The target was a WbuC family cupin fold metalloprotein from Rhodopseudomonas.

Target sequence: MTEMFRESGSIVELGADWLSRLKAEATASPLGRCRVCVHVDDAAMVQEMILALRQDVLFRPHRHPNKTESFHLIEGALDIVVFDAGGTPLRKVELAAIGGGKSFYYRLNESLYHAILPRTPLVVFHETTTGPFSKTDADFADWAPQQPNELREFLENAMTRAATR

Starting minibinder sequence: GLFDLLSNSEDDDEFSKKFFRQLKKLYDLIKRYDESGGDSSLADEIYSQIFEISNMFYMAEPSLSEEEAKEKLSYLEKFIDLMKEVFAKYQ

Folding the sequences together gives this model.
Amino acid sequence: MTEMFRESGSIVELGADWLSRLKAEATASPLGRCRVCVHVDDAAMVQEMILALRQDVLFRPHRHPNKTESFHLIEGALDIVVFDAGGTPLRKVELAAIGGGKSFYYRLNESLYHAILPRTPLVVFHETTTGPFSKTDADFADWAPQQPNELREFLENAMTRAATR
Amino acid sequence: GLFDLLSNSEDDDEFSKKFFRQLKKLYDLIKRYDESGGDSSLADEIYSQIFEISNMFYMAEPSLSEEEAKEKLSYLEKFIDLMKEVFAKYQ
């Protein structure tokens, strides 16, 4: 199983075959995810990938100092919660692919803690982040539960408390 | 076995060294769980360790080659399979 592909070159085009491939790999993956990176390398000033996630995928809340990010939904639905530095939920963002009755685009212009919860059996989205890549760029939230089951409950609770717009 | 594979990673880059250290920790937890006869608090630690490895791997993936990412996932998958075999003994 492969969690990550690279599709590089001067011109990159991804069609239905890639969408099907990412979904199949995410379904079969023990980690429930797969991505294709379309930027050239770690030095690229814009880092871009297309991700497929199963609904049971969970990530620790994190932030990227000195970086911004955006999501464009391609298929399915995904919720995002944004926190302050101390772990107070500030905002919930509900995303779905165009035609799903929700926003299709999200951008975070500040270094804030955030977390995601897929809401459909599979979700596919395009992620863009500020480059260059740095191993010291991710800061995992120490105020969030480290046990996965407790974390999921914490995130669901945070999403009920967060403001929407 | 699997432990011998982990011992042979000494020439790897810093991420690889960290990744294999975390896999060794996972293996040690699985071994302690088996020796304890299925202690539920050790099972919770195993799930947390897999979760930590998964998050560390996710953050590093864009810096890996396709071949390296595939290889590292295959090692993690083998330890998850070992965990499943051991958990089945105490259900």

All structures and effects on binding described here were computed with a model, not measured.

## Variant 1: positions 52 and 70

Glu52Asp/Lys70Phe lowered predicted affinity relative to the starting design, which remained the baseline. On binder helix 3, Asp52 formed a salt bridge with target Arg60, where glutamate had had no steady partner. Position 70, on helix 4, only grazed target Met1 and Thr2 with either side chain. These contacts did not explain the fall.

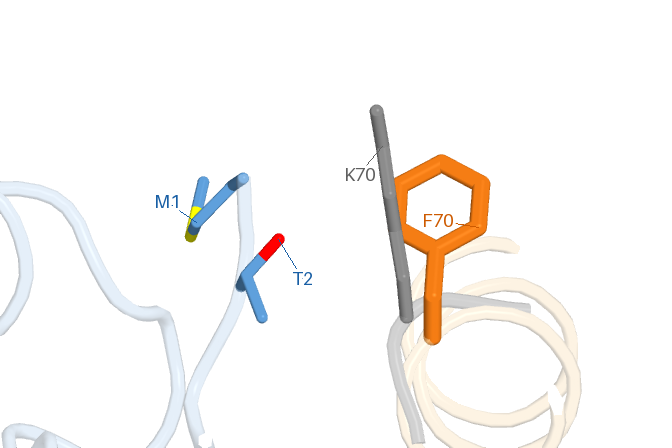
Lys70Phe beside target Met1 and Thr2, with the old side chain in gray, the new one in orange and target residues in blue. Dashes in these pictures mark polar contacts in a single prediction; the text counts only contacts that most of the models share.

## Variant 2: positions 59, 63, 66 and 77

With Met59Ser/Ser63Asp/Glu66Trp/Glu77Ile, predicted affinity fell sharply. Binder Met59 had rested against target His62, Ala138 and Phe140, but the short serine reached only Phe140. Trp66 touched more of the target, yet lacked glutamate's hydrogen bond to the target's Arg6 backbone. The binder also shifted, and its Ser54 lost its hydrogen bonding to target Arg33. New packing apparently could not make up for these losses.

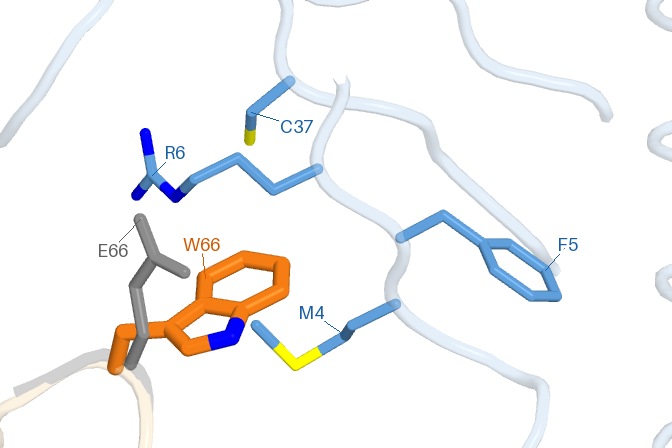
Glu66Trp near target Met4, Phe5, Arg6 and Cys37, with the old binder overlaid on the new pose.

## Variant 3: positions 44, 52, 55 and 59

Asp44Asn/Glu52Tyr/Asn55Tyr/Met59Leu caused a large fall in predicted affinity, and the binder could not be placed reliably. In the baseline, its Asn55 had hydrogen-bonded to the backbone of target Arg60. A bulky tyrosine probably could not mimic that small amide, although any of these helix 3 changes might have contributed.

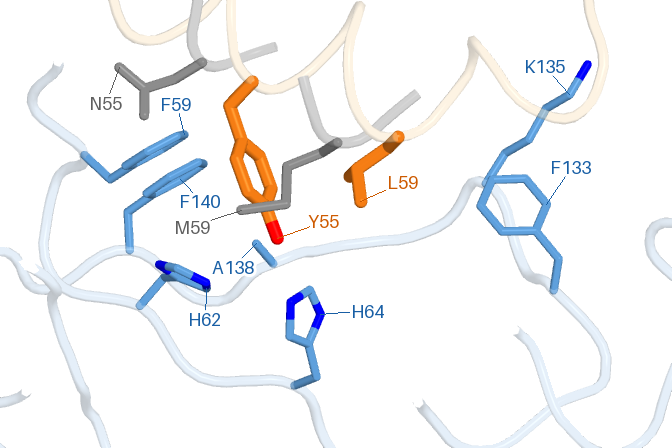
Asn55Tyr/Met59Leu with target residues including Phe59, His62, Ala138 and Phe140.

## Variant 4: positions 58 and 64

Predicted affinity dropped steeply for Tyr58Arg/Leu64Phe, which gave no dependable complex. Binder Tyr58 had lain against target Arg33, Arg35, Leu51 and Phe59, so arginine would remove a ring and bring positive charge to an already positive patch. That seemed the likelier cause, since binder loop residue 64 had bonded to target Arg6 through its backbone.

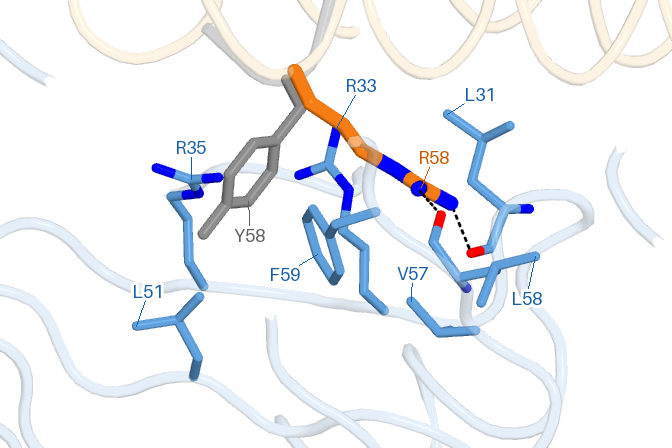
Tyr58Arg with target residues including Arg33, Arg35, Leu51 and Phe59.

## Variant 5: positions 51, 61, 64 and 73

Phe51Leu/Glu61Gln/Leu64Met/Leu73Phe raised predicted affinity and became the baseline. On helix 3, Glu61 had formed salt bridges with target Arg33 and Arg35, but sat close to the target's negatively charged Glu3. Neutral glutamine, which can both donate and accept hydrogen bonds, bonded to Glu3 and Arg35, plausibly relieving that repulsion.

Binder Leu51 covered less of the target than phenylalanine had, while nearby Asn55 gained a hydrogen bond to the backbone of target Leu58. Binder Met64 kept the backbone bond to target Arg6, and Phe73 covered much the same patch as leucine. No single change could be credited.

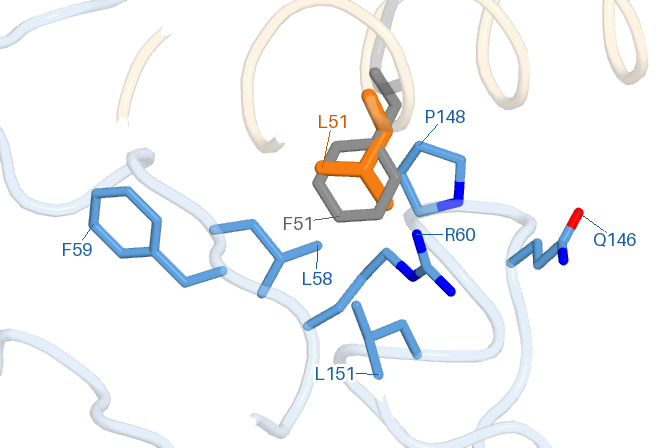
Phe51Leu with target residues including Leu58, Phe59, Arg60 and Pro148.

## Variant 6: positions 51 and 61

Leu51Val/Gln61Trp sent predicted affinity far below the new baseline, leaving the binder's placement uncertain. Tryptophan was probably ill-suited to glutamine's polar site between target Glu3 and Arg35. The shorter valine may also have struggled to reach target Leu58 and Pro148.

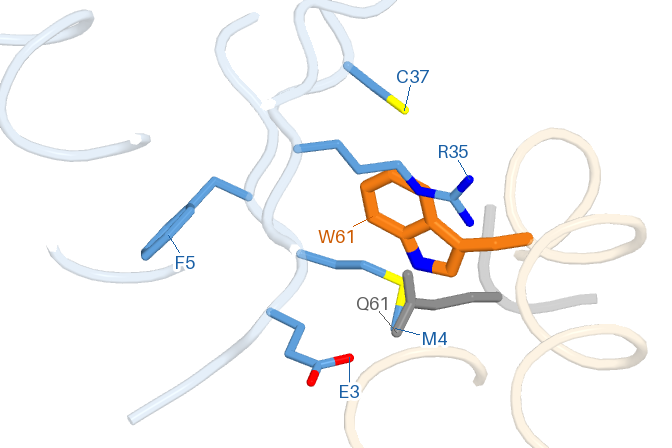
Gln61Trp with target residues including Glu3, Met4 and Arg35.

## Variant 7: positions 61 and 77

For Gln61Lys/Glu77Lys, predicted affinity fell heavily, and no reliable arrangement emerged. Lysine at binder position 61 might suit target Glu3, but would face the positive charge of target Arg35. The other change removed the carboxylate with which Glu77, on helix 4, had bonded to the backbone of target Met1. Either could have mattered.

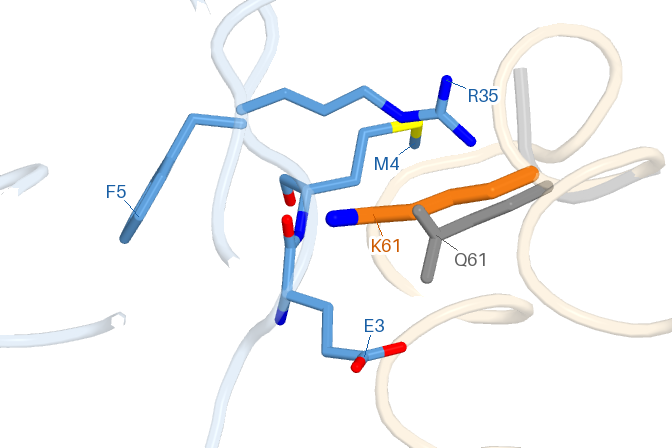
Gln61Lys, overlaid on the earlier design's pose, near target Glu3, Met4, Phe5 and Arg35.

## Variant 8: positions 58 and 63

Predicted affinity rose with Tyr58Trp/Ser63Leu, and both changes were carried forward. Trp58 kept tyrosine's contacts, including the backbone hydrogen bond to target Arg35, and its larger ring system also reached target Glu3 and Cys34. Leu63 stayed against target Phe133 and added target Asp42. Broad aromatic faces pack well against arginines, so fuller packing was a plausible explanation, though the two changes were not tested separately.

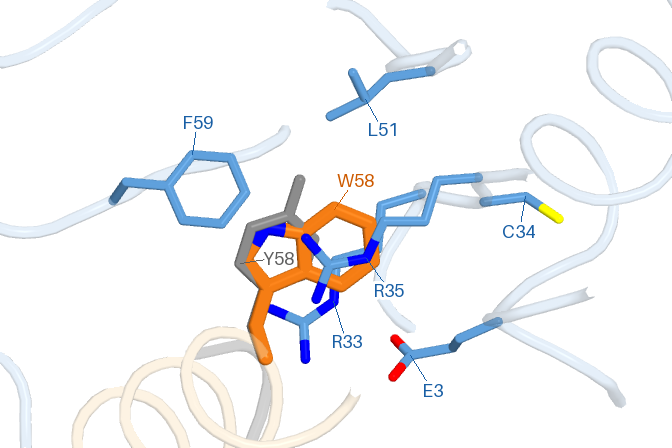
Tyr58Trp among target Glu3, Arg33, Cys34, Arg35, Leu51 and Phe59.

## Variant 9: positions 44 and 55

Asp44Gln/Asn55Tyr produced a steep fall in predicted affinity. Binder position 44 touched target Gln147 as before. Tyr55 still lay against target Phe59 and Phe140, but lost asparagine's hydrogen bonds to the backbone of target Leu58 and Arg60. This suggested that packing alone could not replace a well-placed amide.

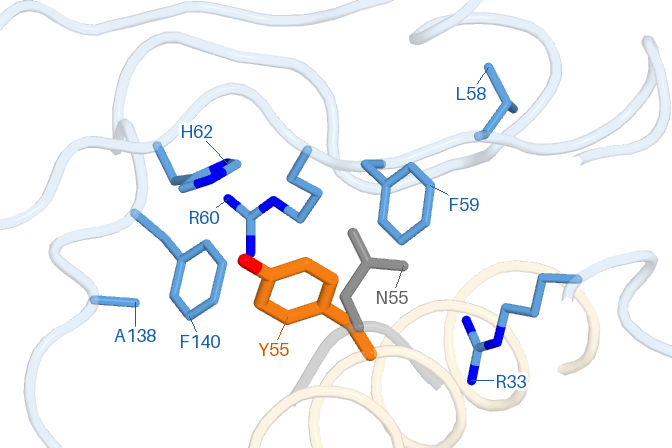
Asn55Tyr with target residues including Leu58, Phe59, Arg60 and Phe140.

## Variant 10: positions 52 and 76

Glu52Tyr/Leu76Ile left predicted affinity about level, so the baseline stayed. Tyr52 gained a contact with target Phe140, while binder position 76 still only brushed target Leu31. An extra aromatic contact here seemed to add little.

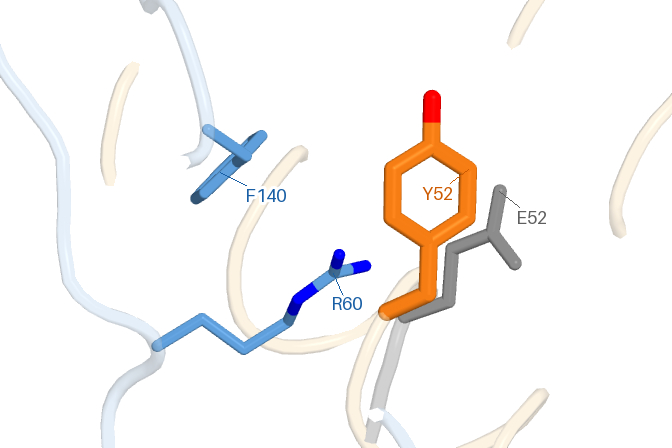
Glu52Tyr beside target Arg60 and Phe140.

## Variant 11: positions 32 and 58

Predicted affinity hardly moved with Arg32Ala/Trp58His, which was not kept. Position 32, on binder helix 2, had no stable target contact before or after. His58 packed less widely than tryptophan, but its side chain hydrogen-bonded to target Arg33 and Arg35. The polar ring may thus have compensated for its smaller size.

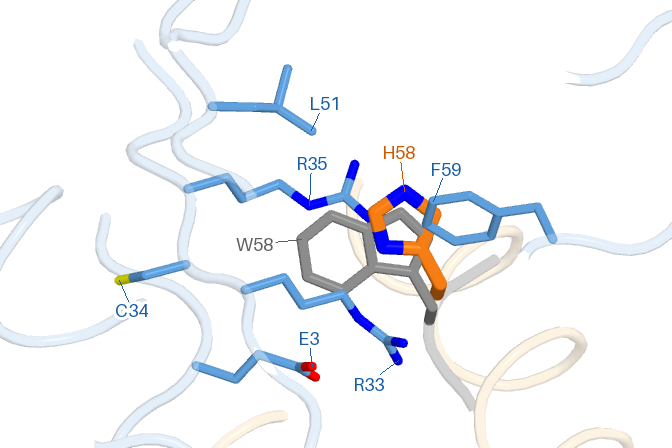
Trp58His with target residues including Arg33, Arg35 and Phe59.

## Variant 12: positions 47, 54, 61 and 73

Tyr47Phe/Ser54Trp/Gln61Lys/Phe73Lys greatly lowered predicted affinity and yielded no trustworthy complex. Binder Ser54 had sat close to target Leu31 and Arg33, where tryptophan might not fit. Lys61 again risked repulsion from target Arg35, and Lys73 replaced a ring that had covered target Met1, Pro30 and Leu31. These possible costs could not be separated.

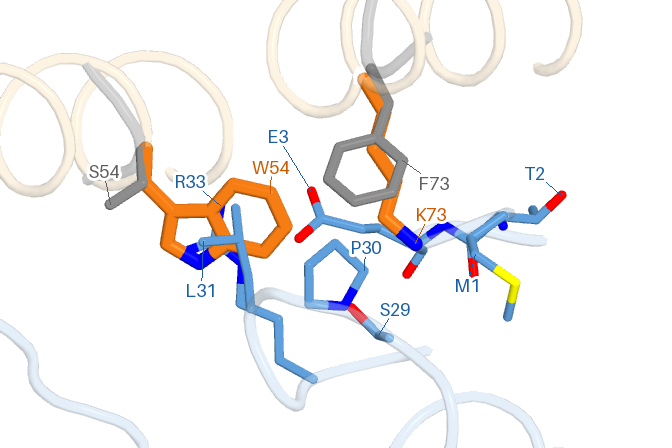
Ser54Trp/Phe73Lys, overlaid on the earlier design's pose, with target residues including Met1, Pro30, Leu31 and Arg33.

## Variant 13: positions 18 and 61

With Lys18Arg/Gln61Ile, predicted affinity plunged and the binding geometry became uncertain. Lys18, on binder helix 2, had only skimmed target Asp137, and arginine preserved its charge. Isoleucine was therefore the stronger suspect, because its side chain could not supply glutamine's hydrogen bonds to target Glu3 and Arg35.

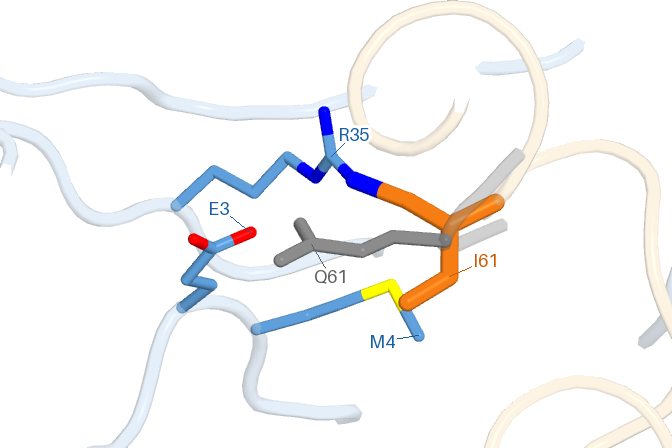
Gln61Ile beside target Glu3, Met4 and Arg35.

## Variant 14: positions 54, 58, 76 and 80

Ser54Gly/Trp58Phe/Leu76Glu/Ile80Arg brought predicted affinity down sharply, with no convincing placement of the binder. Glycine may have destabilized helix 3, and phenylalanine offered neither tryptophan's breadth nor a polar group. The helix 4 changes would also put charges beside the target's hydrophobic Leu31.

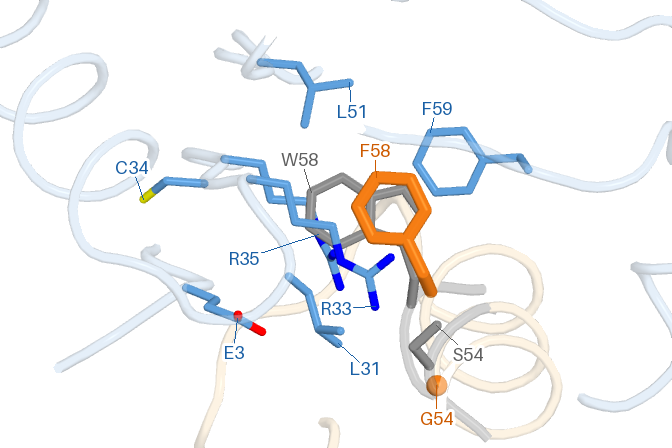
Ser54Gly/Trp58Phe with target residues including Leu31, Arg33, Arg35 and Phe59.

## Variant 15: positions 18, 66, 73 and 80

Lys18Glu/Glu66Asp/Phe73Met/Ile80Gly led to a large drop in predicted affinity. Binder Asp66 formed a salt bridge with target Arg6, but lost glutamate's bond to that residue's backbone and its packing against target Phe5. Met73 retained only target Glu3, and Gly80 could not reach target Leu31. Binder Asn55 also lost its bonds to the target backbone, suggesting that a loosened helix 4 disturbed the wider interface.

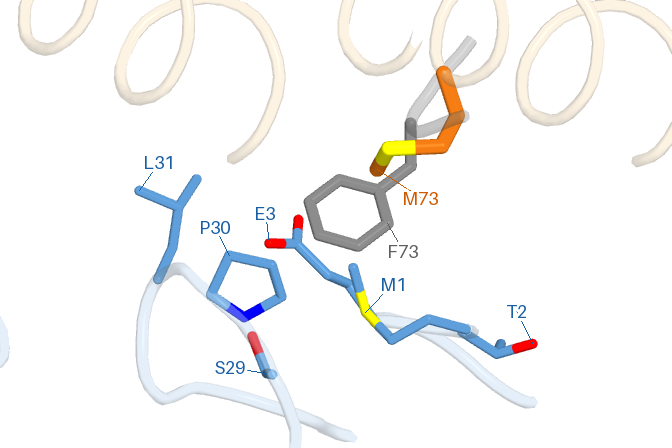
Phe73Met with target residues including Met1, Glu3, Pro30 and Leu31.

## Variant 16: positions 4 and 59

After Asp4Glu/Met59Phe, predicted affinity was essentially unchanged, and the baseline stood. Position 4, on binder helix 1, made no lasting target contact. The new phenylalanine kept methionine's contacts with target His62, Ala138 and Phe140 and added the target's own Phe59. This patch appeared to accept either large hydrophobic side chain.

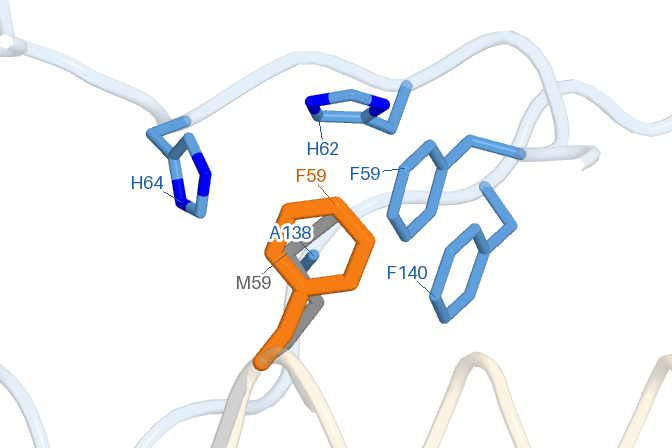
Binder Met59Phe among target Phe59, His62, His64, Ala138 and Phe140.

## Variant 17: positions 54 and 58

Predicted affinity fell markedly with Ser54Asn/Trp58Met. Binder Asn54 bonded to target Arg33 through its side chain, replacing serine's backbone bond. Met58 still met target Arg33, Arg35 and Phe59, but no longer reached target Glu3, Cys34 or Leu51. Unlike histidine, it added no hydrogen bonds in return, which may explain part of the large loss.

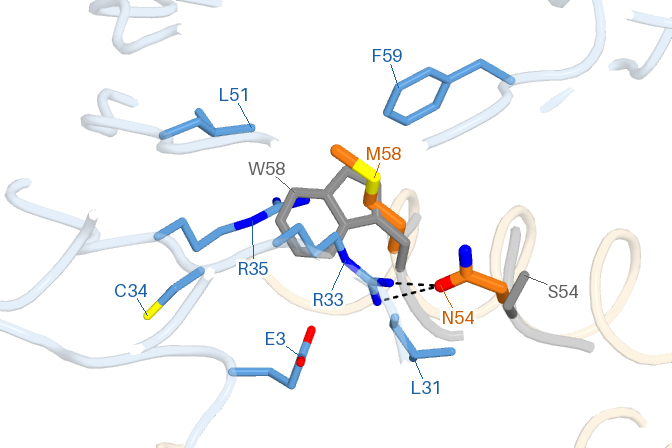
Ser54Asn/Trp58Met with target residues including Leu31, Arg33, Arg35 and Phe59.

## The resulting design

The best design overall was variant 8, which carried Phe51Leu/Tyr58Trp/Glu61Gln/Ser63Leu/Leu64Met/Leu73Phe. It had higher predicted affinity than the start and a confidently modelled interface.

Final sequence: GLFDLLSNSEDDDEFSKKFFRQLKKLYDLIKRYDESGGDSSLADEIYSQILEISNMFWMAQPLMSEEEAKEKFSYLEKFIDLMKEVFAKYQ

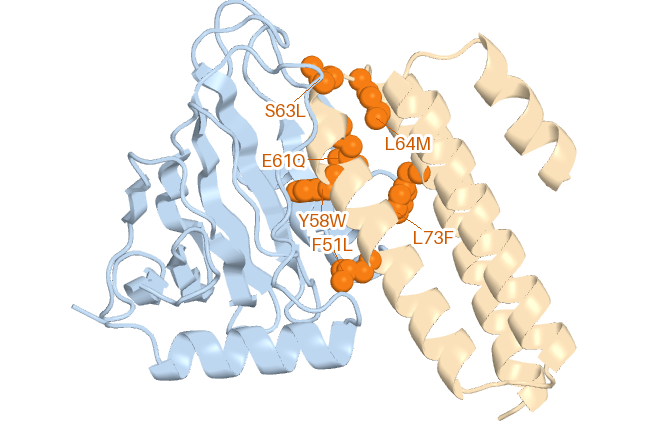
The whole final complex, with the target in pale blue, the binder in pale orange and side chains that differ from the start as orange spheres.

Because every variant combined changes, preferences at single positions are inferences. The predictions favor an interface carried by binder helix 3, with an aromatic ring that has a polar group at position 58, against target Arg33 and Arg35. Tryptophan and histidine fared similarly there. They also favor neutral amides at two binder sites: Gln61 between target Glu3 and Arg35, and Asn55 against the target backbone.

Around these, the favored binder has a small serine at 54, methionine or phenylalanine at 59, and leucines at 51 and 63. On helix 4, it keeps Glu66 bonded to the target's Arg6 backbone, and hydrophobic side chains at 73 and 80 over target Leu31.

The predictions argue against tyrosine at binder position 55, arginine or methionine at 58, and lysine or hydrophobic side chains at 61. They also discourage shrinking or charging the hydrophobic face of helix 4, and trading bonds to the target backbone for extra packing or a new salt bridge.